Interviewer: The target is UPF0102 protein Anamo_0249 from Synergistota, or possibly one domain of it. Where does the binder sit?

Designer: On a patch of strands, loops and a helix end, where hydrophobic side chains lie among charged ones. The binder, an 84-residue miniprotein, faces it with its second and third helices. Every structure here, and every gain, loss or tie, is computed rather than measured.

Interviewer: The target sequence is: MGEMSRKDIGNWGEDVASSIVSQMGYRILKRNATFRRGELDIVALDDDELVIVEVRVRSRCDVQSPIESVGPRKIKSLIRAGRALVEQLEWEGPWRIDILGITLKPEDVGGYGWEYVKNITLGMM

The starting binder is: GIVEQHRSYLAQMRALLAEMKAALGAKNLPAGKDVLERSAMLAFEAAEYANKNPDPDADGILRETKKPFRQIIRLLKAYRRANQ

Folding the sequences together gives this model.
């Protein structure tokens, strides 16, 4: 696990995130979805609810946890991108935005921990 | 060409709507969920194709494709509500 390039860490994080989201029972519809208002990391279905999962990867030495790194400006950007996706698909079902935080643990077998925050827009709208 | 590809997306979505009606008529919720998943994937594919291959002659067909997609979503939602 020694030294990974920035590209390798990004690719690895996306694969780990996809595995975690699938383990939650979500059906992944698209990774790295690029629509008119930007890029969304994972778009999935949780039963009949459309879920946009923002993936944040941090090393253990970072001051903030992955979840804490998502501030109000990023939340607004995610909401705008999510609304644009919903509009483009004319999705009329329920939808939400979640955050998946991954913390690298190079000293541990497996090398990471994770945390998940469901529906970051609760109380914001 | 581009228009014919969009006609194919429309036909596929209409077929998925028919599948949803059959699944819910048979009270087969797992099949209904599978149809929703496949229709959402098709909607993504059609949108991506339209972004890469813009053609004003196809815009109406793309809009028509969204109608059966909306019906698929509405049918499943109504079914789940009625069977809670």
């Amino acid at each position: 696990m020694g030294e990974m390039s920035r590209k390798d860490i990004g690719n690895w994080g996306e694969d780990v995130a996809s595995s975690i989201v699938s383990q939650m029972g979500y059906r992944i519809l698209k990774r790295n979805a690029t629509f008119r208002r930007g890029e969304l990391d994972i778009v999935a279905l949780d039963d009949d609810e459309l879920v946009i999962v923002e993936v944040r990867v941090r090393s253990r030495c970072d001051v903030q946890s992955p979840i804490e790194s998502v501030g109000p400006r990023k939340i607004k950007s995610l909401i705008r991108a999510g609304r644009a996706l919903v509009e483009q698909l004319e999705w009329e079902g329920p939808w939400r935005i979640d955050i998946l935080g991954i913390t690298l643990k190079p000293e541990d077998v497996g090398g990471y921990g994770w945390e998940y925050v469901k529906n970051i827009t609760l109380g914001m709208m | 060409g581009i228009v014919e590809q969009h006609r194919s997306y429309l036909a596929q979505m209409r077929a998925l709507l028919a599948e949803m009606k059959a699944a819910l008529g048979a009270k087969n919720l797992p099949a209904g969920k599978d149809v929703l998943e496949r229709s959402a994937m098709l909607a993504f594919e059609a949108a991506e194709y339209a972004n890469k291959n813009p053609d004003p002659d196809a815009d109406g067909i793309l809009r028509e494709t969204k109608k059966p997609f909306r019906q698929i979503i509405r049918l499943l939602k109504a079914y789940r509500r009625a069977n809670q």

The first candidate has I73M and R74H in helix 3, where Ile73 rests against target Trp91 and Arg74 forms a salt bridge with target Glu92. Is the predicted binding stronger or weaker?

Designer: Neither; it is comparable, so the starting design remains the incumbent, our best so far. Met73 touches target Trp91 and Glu92, His74 has no steady partner, and binder Leu36 loses contact with that tryptophan.

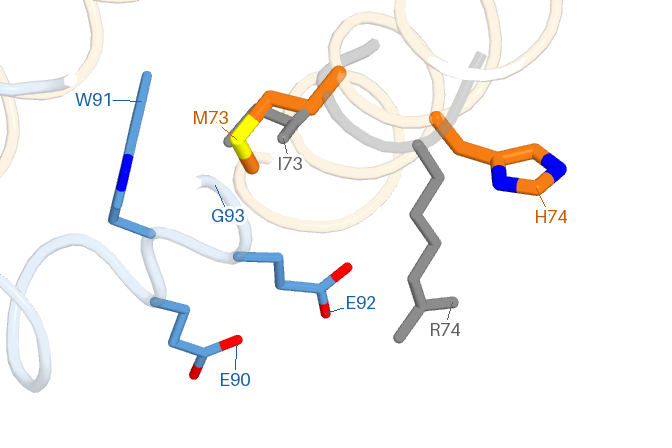
I73M and R74H near target Glu90, Trp91, Glu92 and Gly93, with old side chains gray, new ones orange and target residues blue. Only one of the repeated predictions is pictured each time, with dashes for its possible hydrogen bonds; only those that persist from model to model count as bonds in the text.

Interviewer: Binder Lys33, in helix 2, pairs with target Asp47, and binder Arg70, in helix 3, with target Glu90 and Glu92. Is binding preserved with K33Y and R70Y?

Designer: No, it is predicted to fall sharply, and no reliable pose emerges. Tyrosine cannot form those salt bridges, a plausible cause, though neither replacement can be blamed alone.

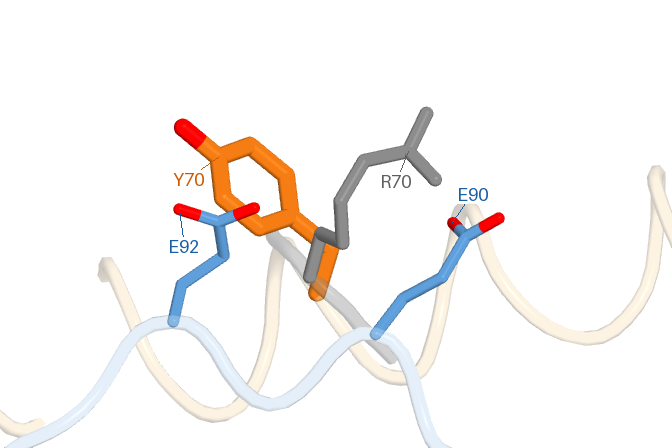
R70Y beside target Glu90 and Glu92.

Interviewer: Is K33R alone, at that salt bridge to target Asp47, a neutral change?

Designer: Yes, it is predicted to be neutral. Arg33 keeps the bridge and lies against the aspartate, while binder Glu37 loses touch with target Leu45. Either positive side chain seems to serve.

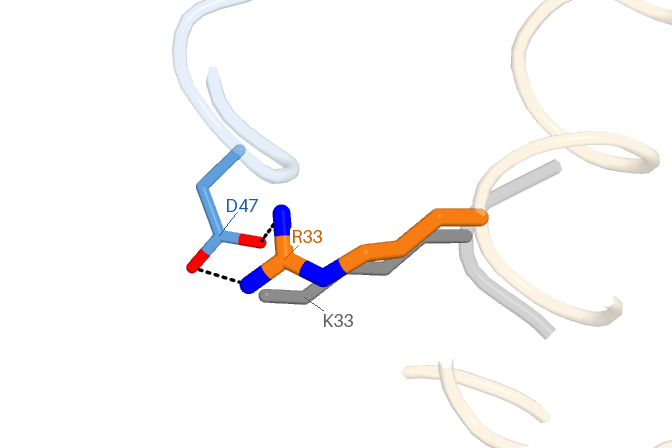
K33R beside target Asp47.

Interviewer: Binder Glu37, in helix 2, bridges to target Arg27 and touches Leu45. Does E37D, with R70M opposite target Glu90 and Glu92, improve on the incumbent?

Designer: No, the prediction is a large step backward, with no dependable pose. Aspartate shortens one side chain and methionine removes the other's charge, so weaker charge pairing may be responsible.

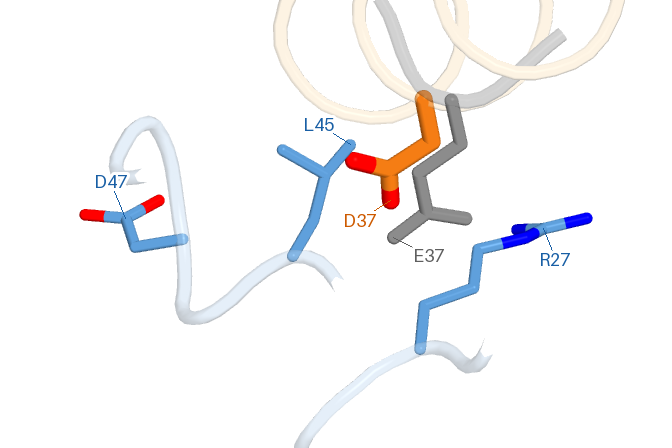
E37D with target Arg27, Leu45 and Asp47.

Interviewer: Binder Ala40 sits against target Leu29, and binder Arg80 pairs with target Asp47 and Asp48. What happens with A40K and R80N?

Designer: Predicted binding gets much weaker, and the binder's placement is uncertain. Lysine may crowd a hydrophobic spot, while asparagine gives up the charge facing two acids. Either could matter.

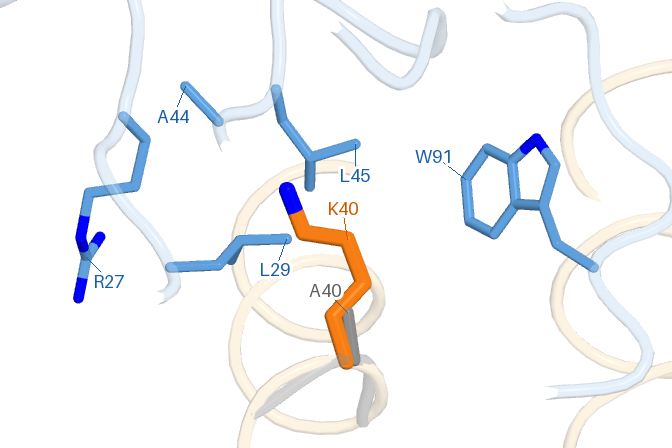
A40K, laid onto the earlier design's pose, with target Arg27, Leu29, Leu45 and Trp91.

Interviewer: If I73Q replaces the isoleucine lying against target Trp91, is the binder stronger or weaker?

Designer: Much stronger in the prediction, and this becomes the incumbent. Gln73 keeps the tryptophan contact and hydrogen-bonds to the backbone of target Glu90 and Glu92. Its amide probably secures that loop as a hydrophobic side chain cannot. Binder Phe44 also trades target Leu29 for Ala33.

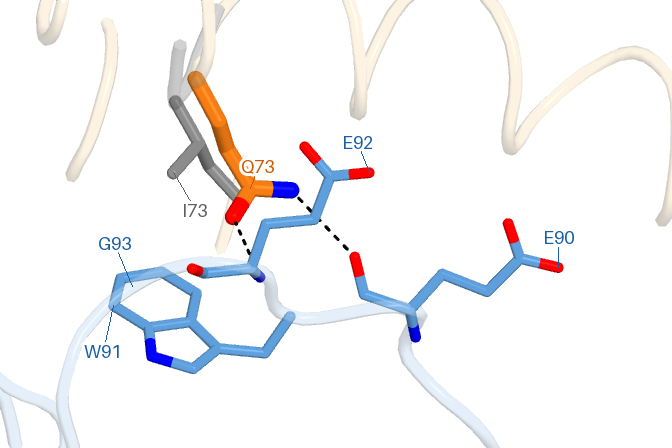
I73Q with target Glu90, Trp91, Glu92 and Gly93.

Interviewer: Binder Asn51, in helix 2, hydrogen-bonds to target Gln88. Is binding preserved with N51S?

Designer: Yes, predicted binding is essentially preserved, and the incumbent stays. Ser51 makes no lasting contact, and binder Glu48 no longer lies closely against target Lys30. The hydrogen bond appears dispensable, perhaps because water can substitute.

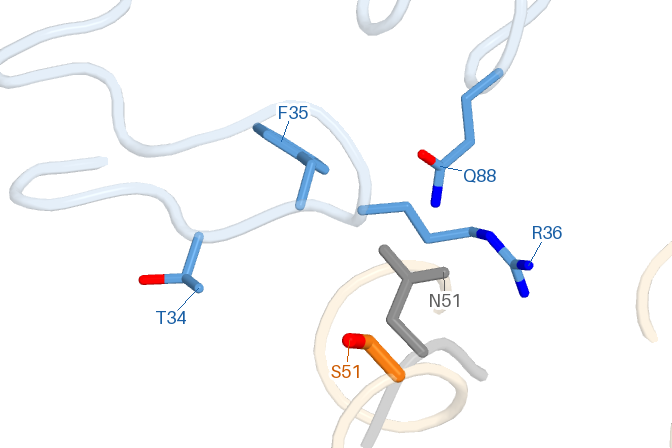
N51S near target Thr34, Phe35, Arg36 and Gln88.

Interviewer: One helical turn away, binder Ala47 also touches target Gln88. Is A47N neutral?

Designer: Yes, as modelled. Asn47 adds a hydrogen bond to that glutamine's backbone. Meanwhile binder Phe44 regains target Leu29 but loses Ala33 and Phe35, and binder Glu48 loosens against target Lys30. The gains and losses may cancel.

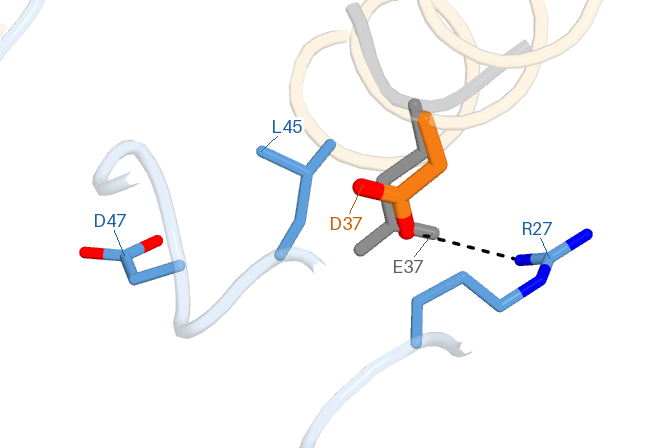
E37D with target Arg27, Leu45 and Asp47.

Interviewer: Before accepting that comparison, take the candidate that precedes it, E37D with K66L. Binder Glu37 contacts target Arg27 and Leu45, while Lys66, in helix 3, hydrogen-bonds to the backbone of target Gln88 and touches Glu90. Is this an improvement on the incumbent?

Designer: No, a predicted step backward. Asp37 keeps the salt bridge to target Arg27 but loses Leu45. Leu66 touches target Leu89 and Glu90 but cannot donate the hydrogen bond. That missing bond may be the cost, though the pair does not isolate it. The incumbent is unchanged, so the comparison for A47N stands.

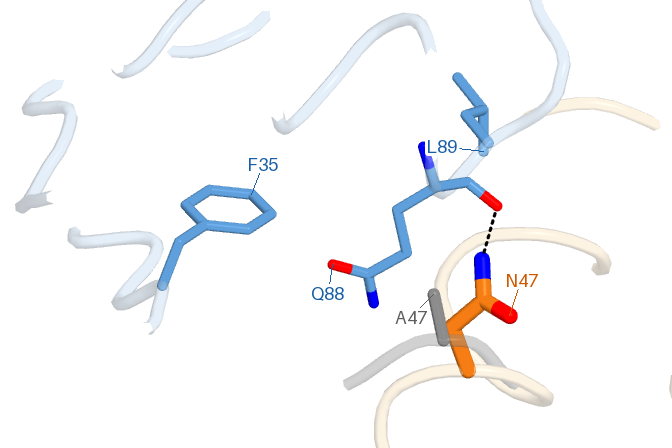
A47N with target Phe35, Gln88 and Leu89.

Interviewer: Binder Glu48, in helix 2, lies against target Lys30 and forms a salt bridge with it. What happens with E48M?

Designer: Computed binding gets much weaker. Met48 touches target Thr34 instead of the lysine. Since this is a single replacement, it suggests that the negative charge matters here.

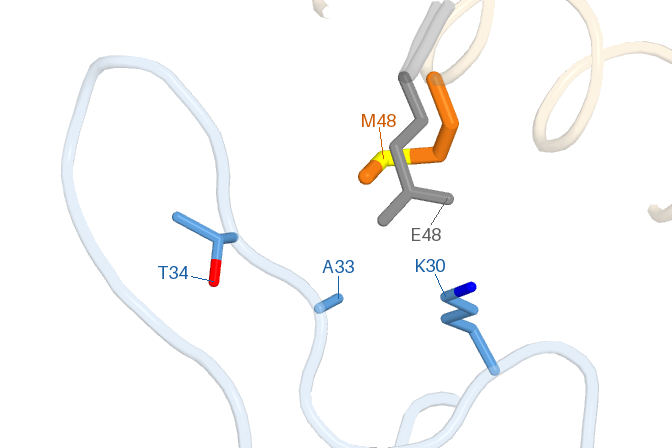
E48M with target Lys30, Ala33 and Thr34.

Interviewer: Binder Arg70 now lies along target Glu90 and Glu92, bridging to the former. Would R70S make a stronger or weaker binder?

Designer: Weaker, by prediction. Ser70 hydrogen-bonds to target Glu92, and binder Gln73 gains contact there too, but these apparently fail to repay the lost salt bridge.

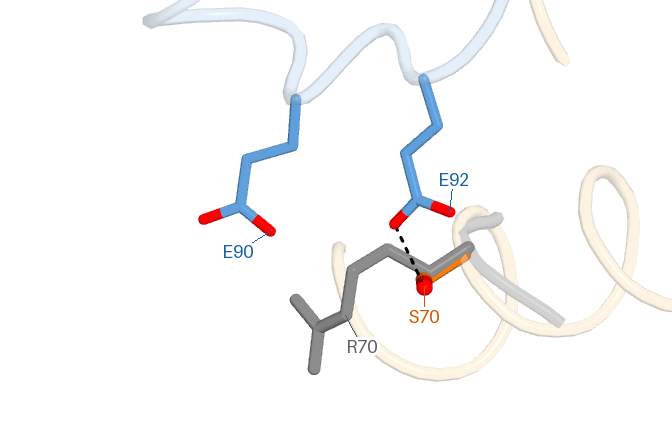
R70S beside target Glu90 and Glu92.

Interviewer: Binder Lys66 bonds to the backbone of target Gln88 and touches Glu90, while binder Arg80 pairs with target Asp47. Is binding preserved with K66E and R80D?

Designer: No, predicted binding is greatly reduced. Glu66 sits against target Glu90, and Asp80 near target Asp48. Both reversals put acid beside acid, so repulsion probably compounds the loss of the original bonds.

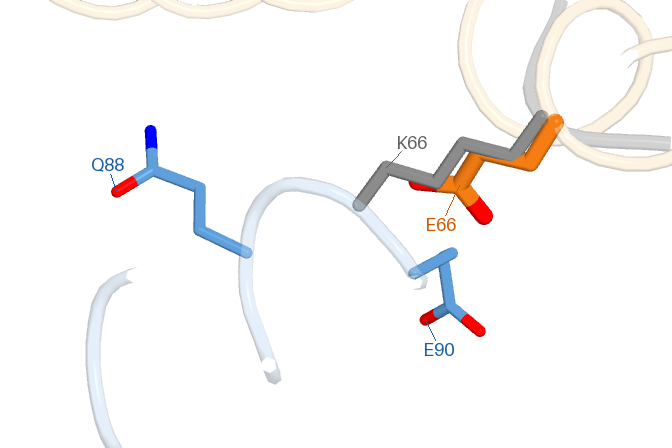
K66E beside target Gln88 and Glu90.

Interviewer: Is R70H neutral, given the arginine's contacts with target Glu90 and Glu92?

Designer: No, it is predicted to be severely detrimental. His70 touches both and hydrogen-bonds to target Glu90, but the salt bridge is gone. Histidine is mostly uncharged, which again points to charge. The contacts do not explain why the loss exceeds serine's.

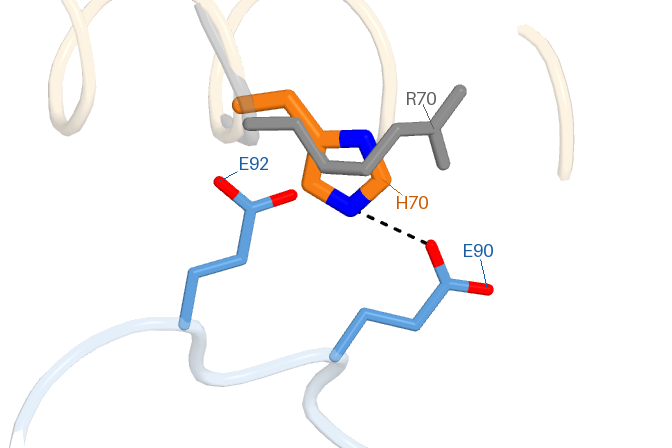
R70H beside target Glu90 and Glu92.

Interviewer: Binder Ala47 touches target Gln88, whereas Lys77, in helix 3, has no steady partner. Do A47V and K77R improve on the incumbent?

Designer: Yes, a predicted improvement, and both carry forward. Val47 reaches target Leu89 as well as Gln88, while Arg77 only grazes target Glu92. The added hydrophobic contact is a plausible reason, but neither replacement appears alone.

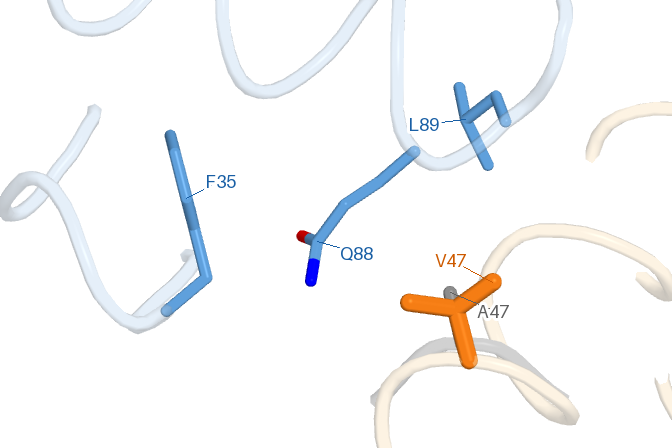
A47V with target Phe35, Gln88 and Leu89.

Interviewer: Binder Glu48 and Arg70 form salt bridges with target Lys30 and Glu90, respectively. What happens with E48L and R70L?

Designer: Expected binding drops steeply, and there is no trustworthy pose to inspect. Leucine can supply neither charge, which fits the losses from single replacements at both positions.

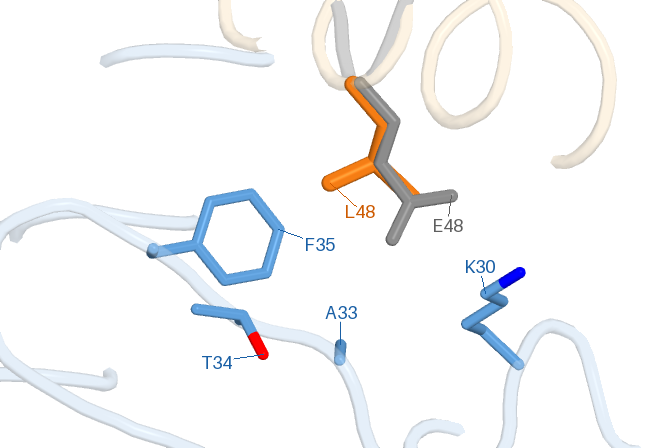
E48L with target Lys30, Ala33, Thr34 and Phe35.

Interviewer: Binder Val47 nestles against target Gln88 and Leu89. Does V47R give a stronger or weaker binder?

Designer: Weaker, as predicted by the modelling. Arg47 keeps only the glutamine contact. Binder Lys66 gains a salt bridge to target Glu90 but loses its backbone hydrogen bond, binder Phe44 swaps target Ala33 for Leu29, and binder Lys33 settles against target Asp47. A long, charged side chain seems to fit poorly here and disturb its neighbours.

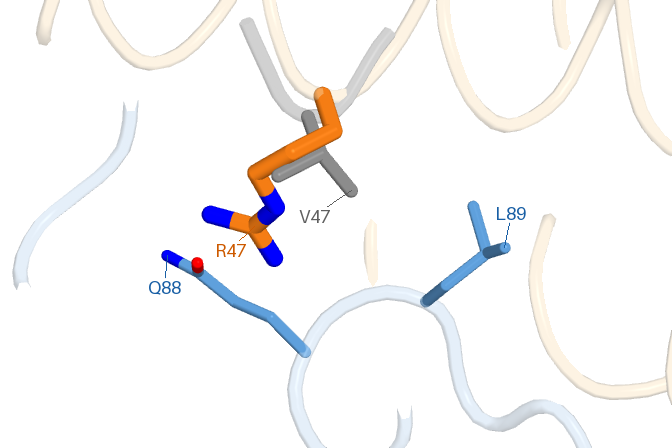
V47R beside target Gln88 and Leu89.

Interviewer: In helix 2, Glu37 bridges to target Arg27 and touches Leu45, while Phe44 contacts target Lys30, Ala33, Val43, Leu85 and Leu89. Is binding preserved with E37G and F44I?

Designer: Preserved and improved in the prediction, making this the incumbent. Gly37 only brushes the target, and Ile44 rests on target Leu29, Lys30 and Leu89. Binder Leu36 gains target Leu45, and binder Glu48 bonds to the backbone of target Thr34, although binder Arg38 nears the like-charged target Arg27. Smaller side chains may let the helix seat better, but the credit cannot be divided.

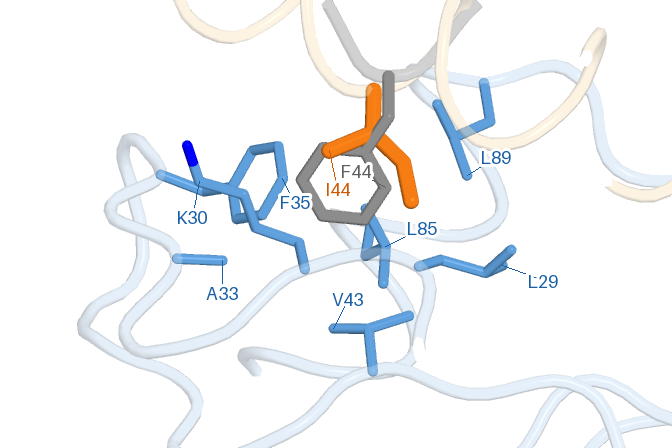
F44I among target Leu29, Lys30, Ala33, Phe35, Val43, Leu85 and Leu89.

Interviewer: Binder Asp34 now pairs with target Arg27, and binder Gln73 holds the backbone of target Glu90 and Glu92 while touching Trp91. Is D34L with Q73R neutral?

Designer: No, it is computed to be detrimental. Leu34 hardly reaches target Arg27, and Arg73 keeps the other contacts but loses the bond to target Glu92. Binder Leu36, Val47 and Arg70 also lose some packing. Either the missing salt bridge or the looser hold on the loop could be responsible.

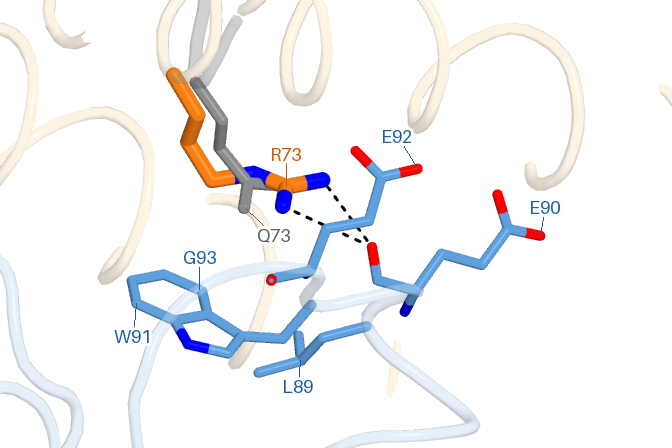
Q73R with target Leu89, Glu90, Trp91, Glu92 and Gly93.

Interviewer: In helix 2, Pro30 has no steady partner, and Gly37 skims target Arg27, Leu29 and Leu45. Do P30R and G37A improve on the incumbent?

Designer: No, the prediction is roughly equal, so neither is kept. Arg30 finds no partner either, and Ala37 touches target Arg27. Binder Arg38 is no longer close to that arginine, while binder Glu48 loses packing against target Lys30. These small shifts may offset one another.

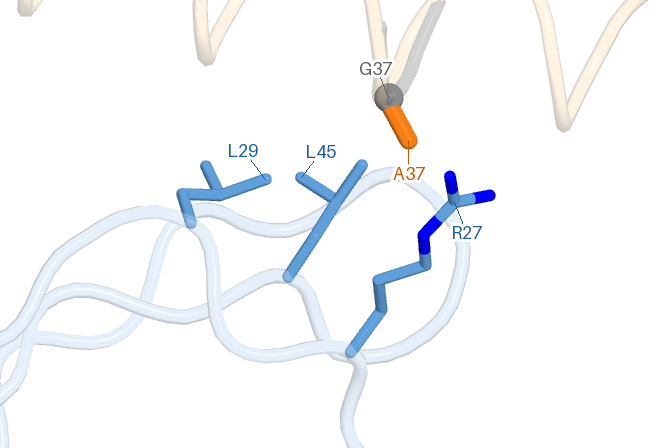
G37A with target Arg27, Leu29 and Leu45.

Interviewer: Which design ranks best overall?

Designer: The one carrying E37G, F44I, A47V, I73Q and K77R. It is predicted to bind far better than the start, with a confidently modelled interface. Its sequence is: GIVEQHRSYLAQMRALLAEMKAALGAKNLPAGKDVLGRSAMLAIEAVEYANKNPDPDADGILRETKKPFRQIQRLLRAYRRANQ

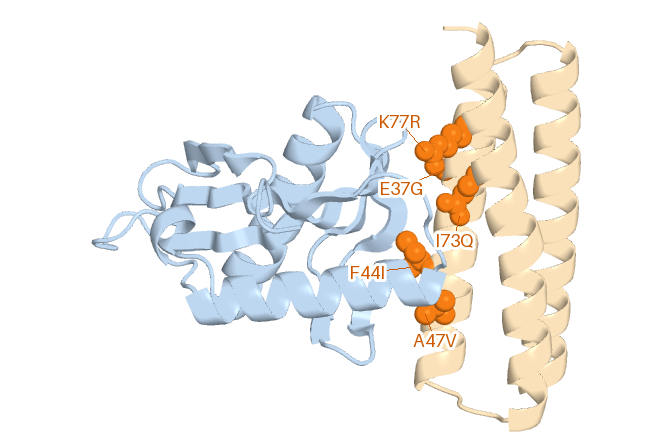
The final complex, with the target pale blue, the binder pale orange and side chains that differ from the start as orange spheres.

Interviewer: What does this target want from a binder?

Designer: The predictions favor a hydrophobic centre bordered by matched charges. Binder Leu36, Ala40, Met41, Ile44, Val47 and Phe69 cover target Leu29, Phe35, Leu45, Leu89 and Trp91. Compact side chains at binder positions 37, 44 and 47 do well, though those gains come from paired replacements.

The clearest single-position evidence favors glutamine at binder position 73 to bond with the target's loop backbone, glutamate at 48 facing target Lys30, and arginine at 70 facing target Glu90. Binder Lys66 and Arg80 also look worth keeping, on less direct evidence, while position 51 tolerates serine and position 33 arginine.

The predictions argue against removing the charge at binder position 48 or 70, placing arginine at 47, or setting acids opposite the target's acidic loops.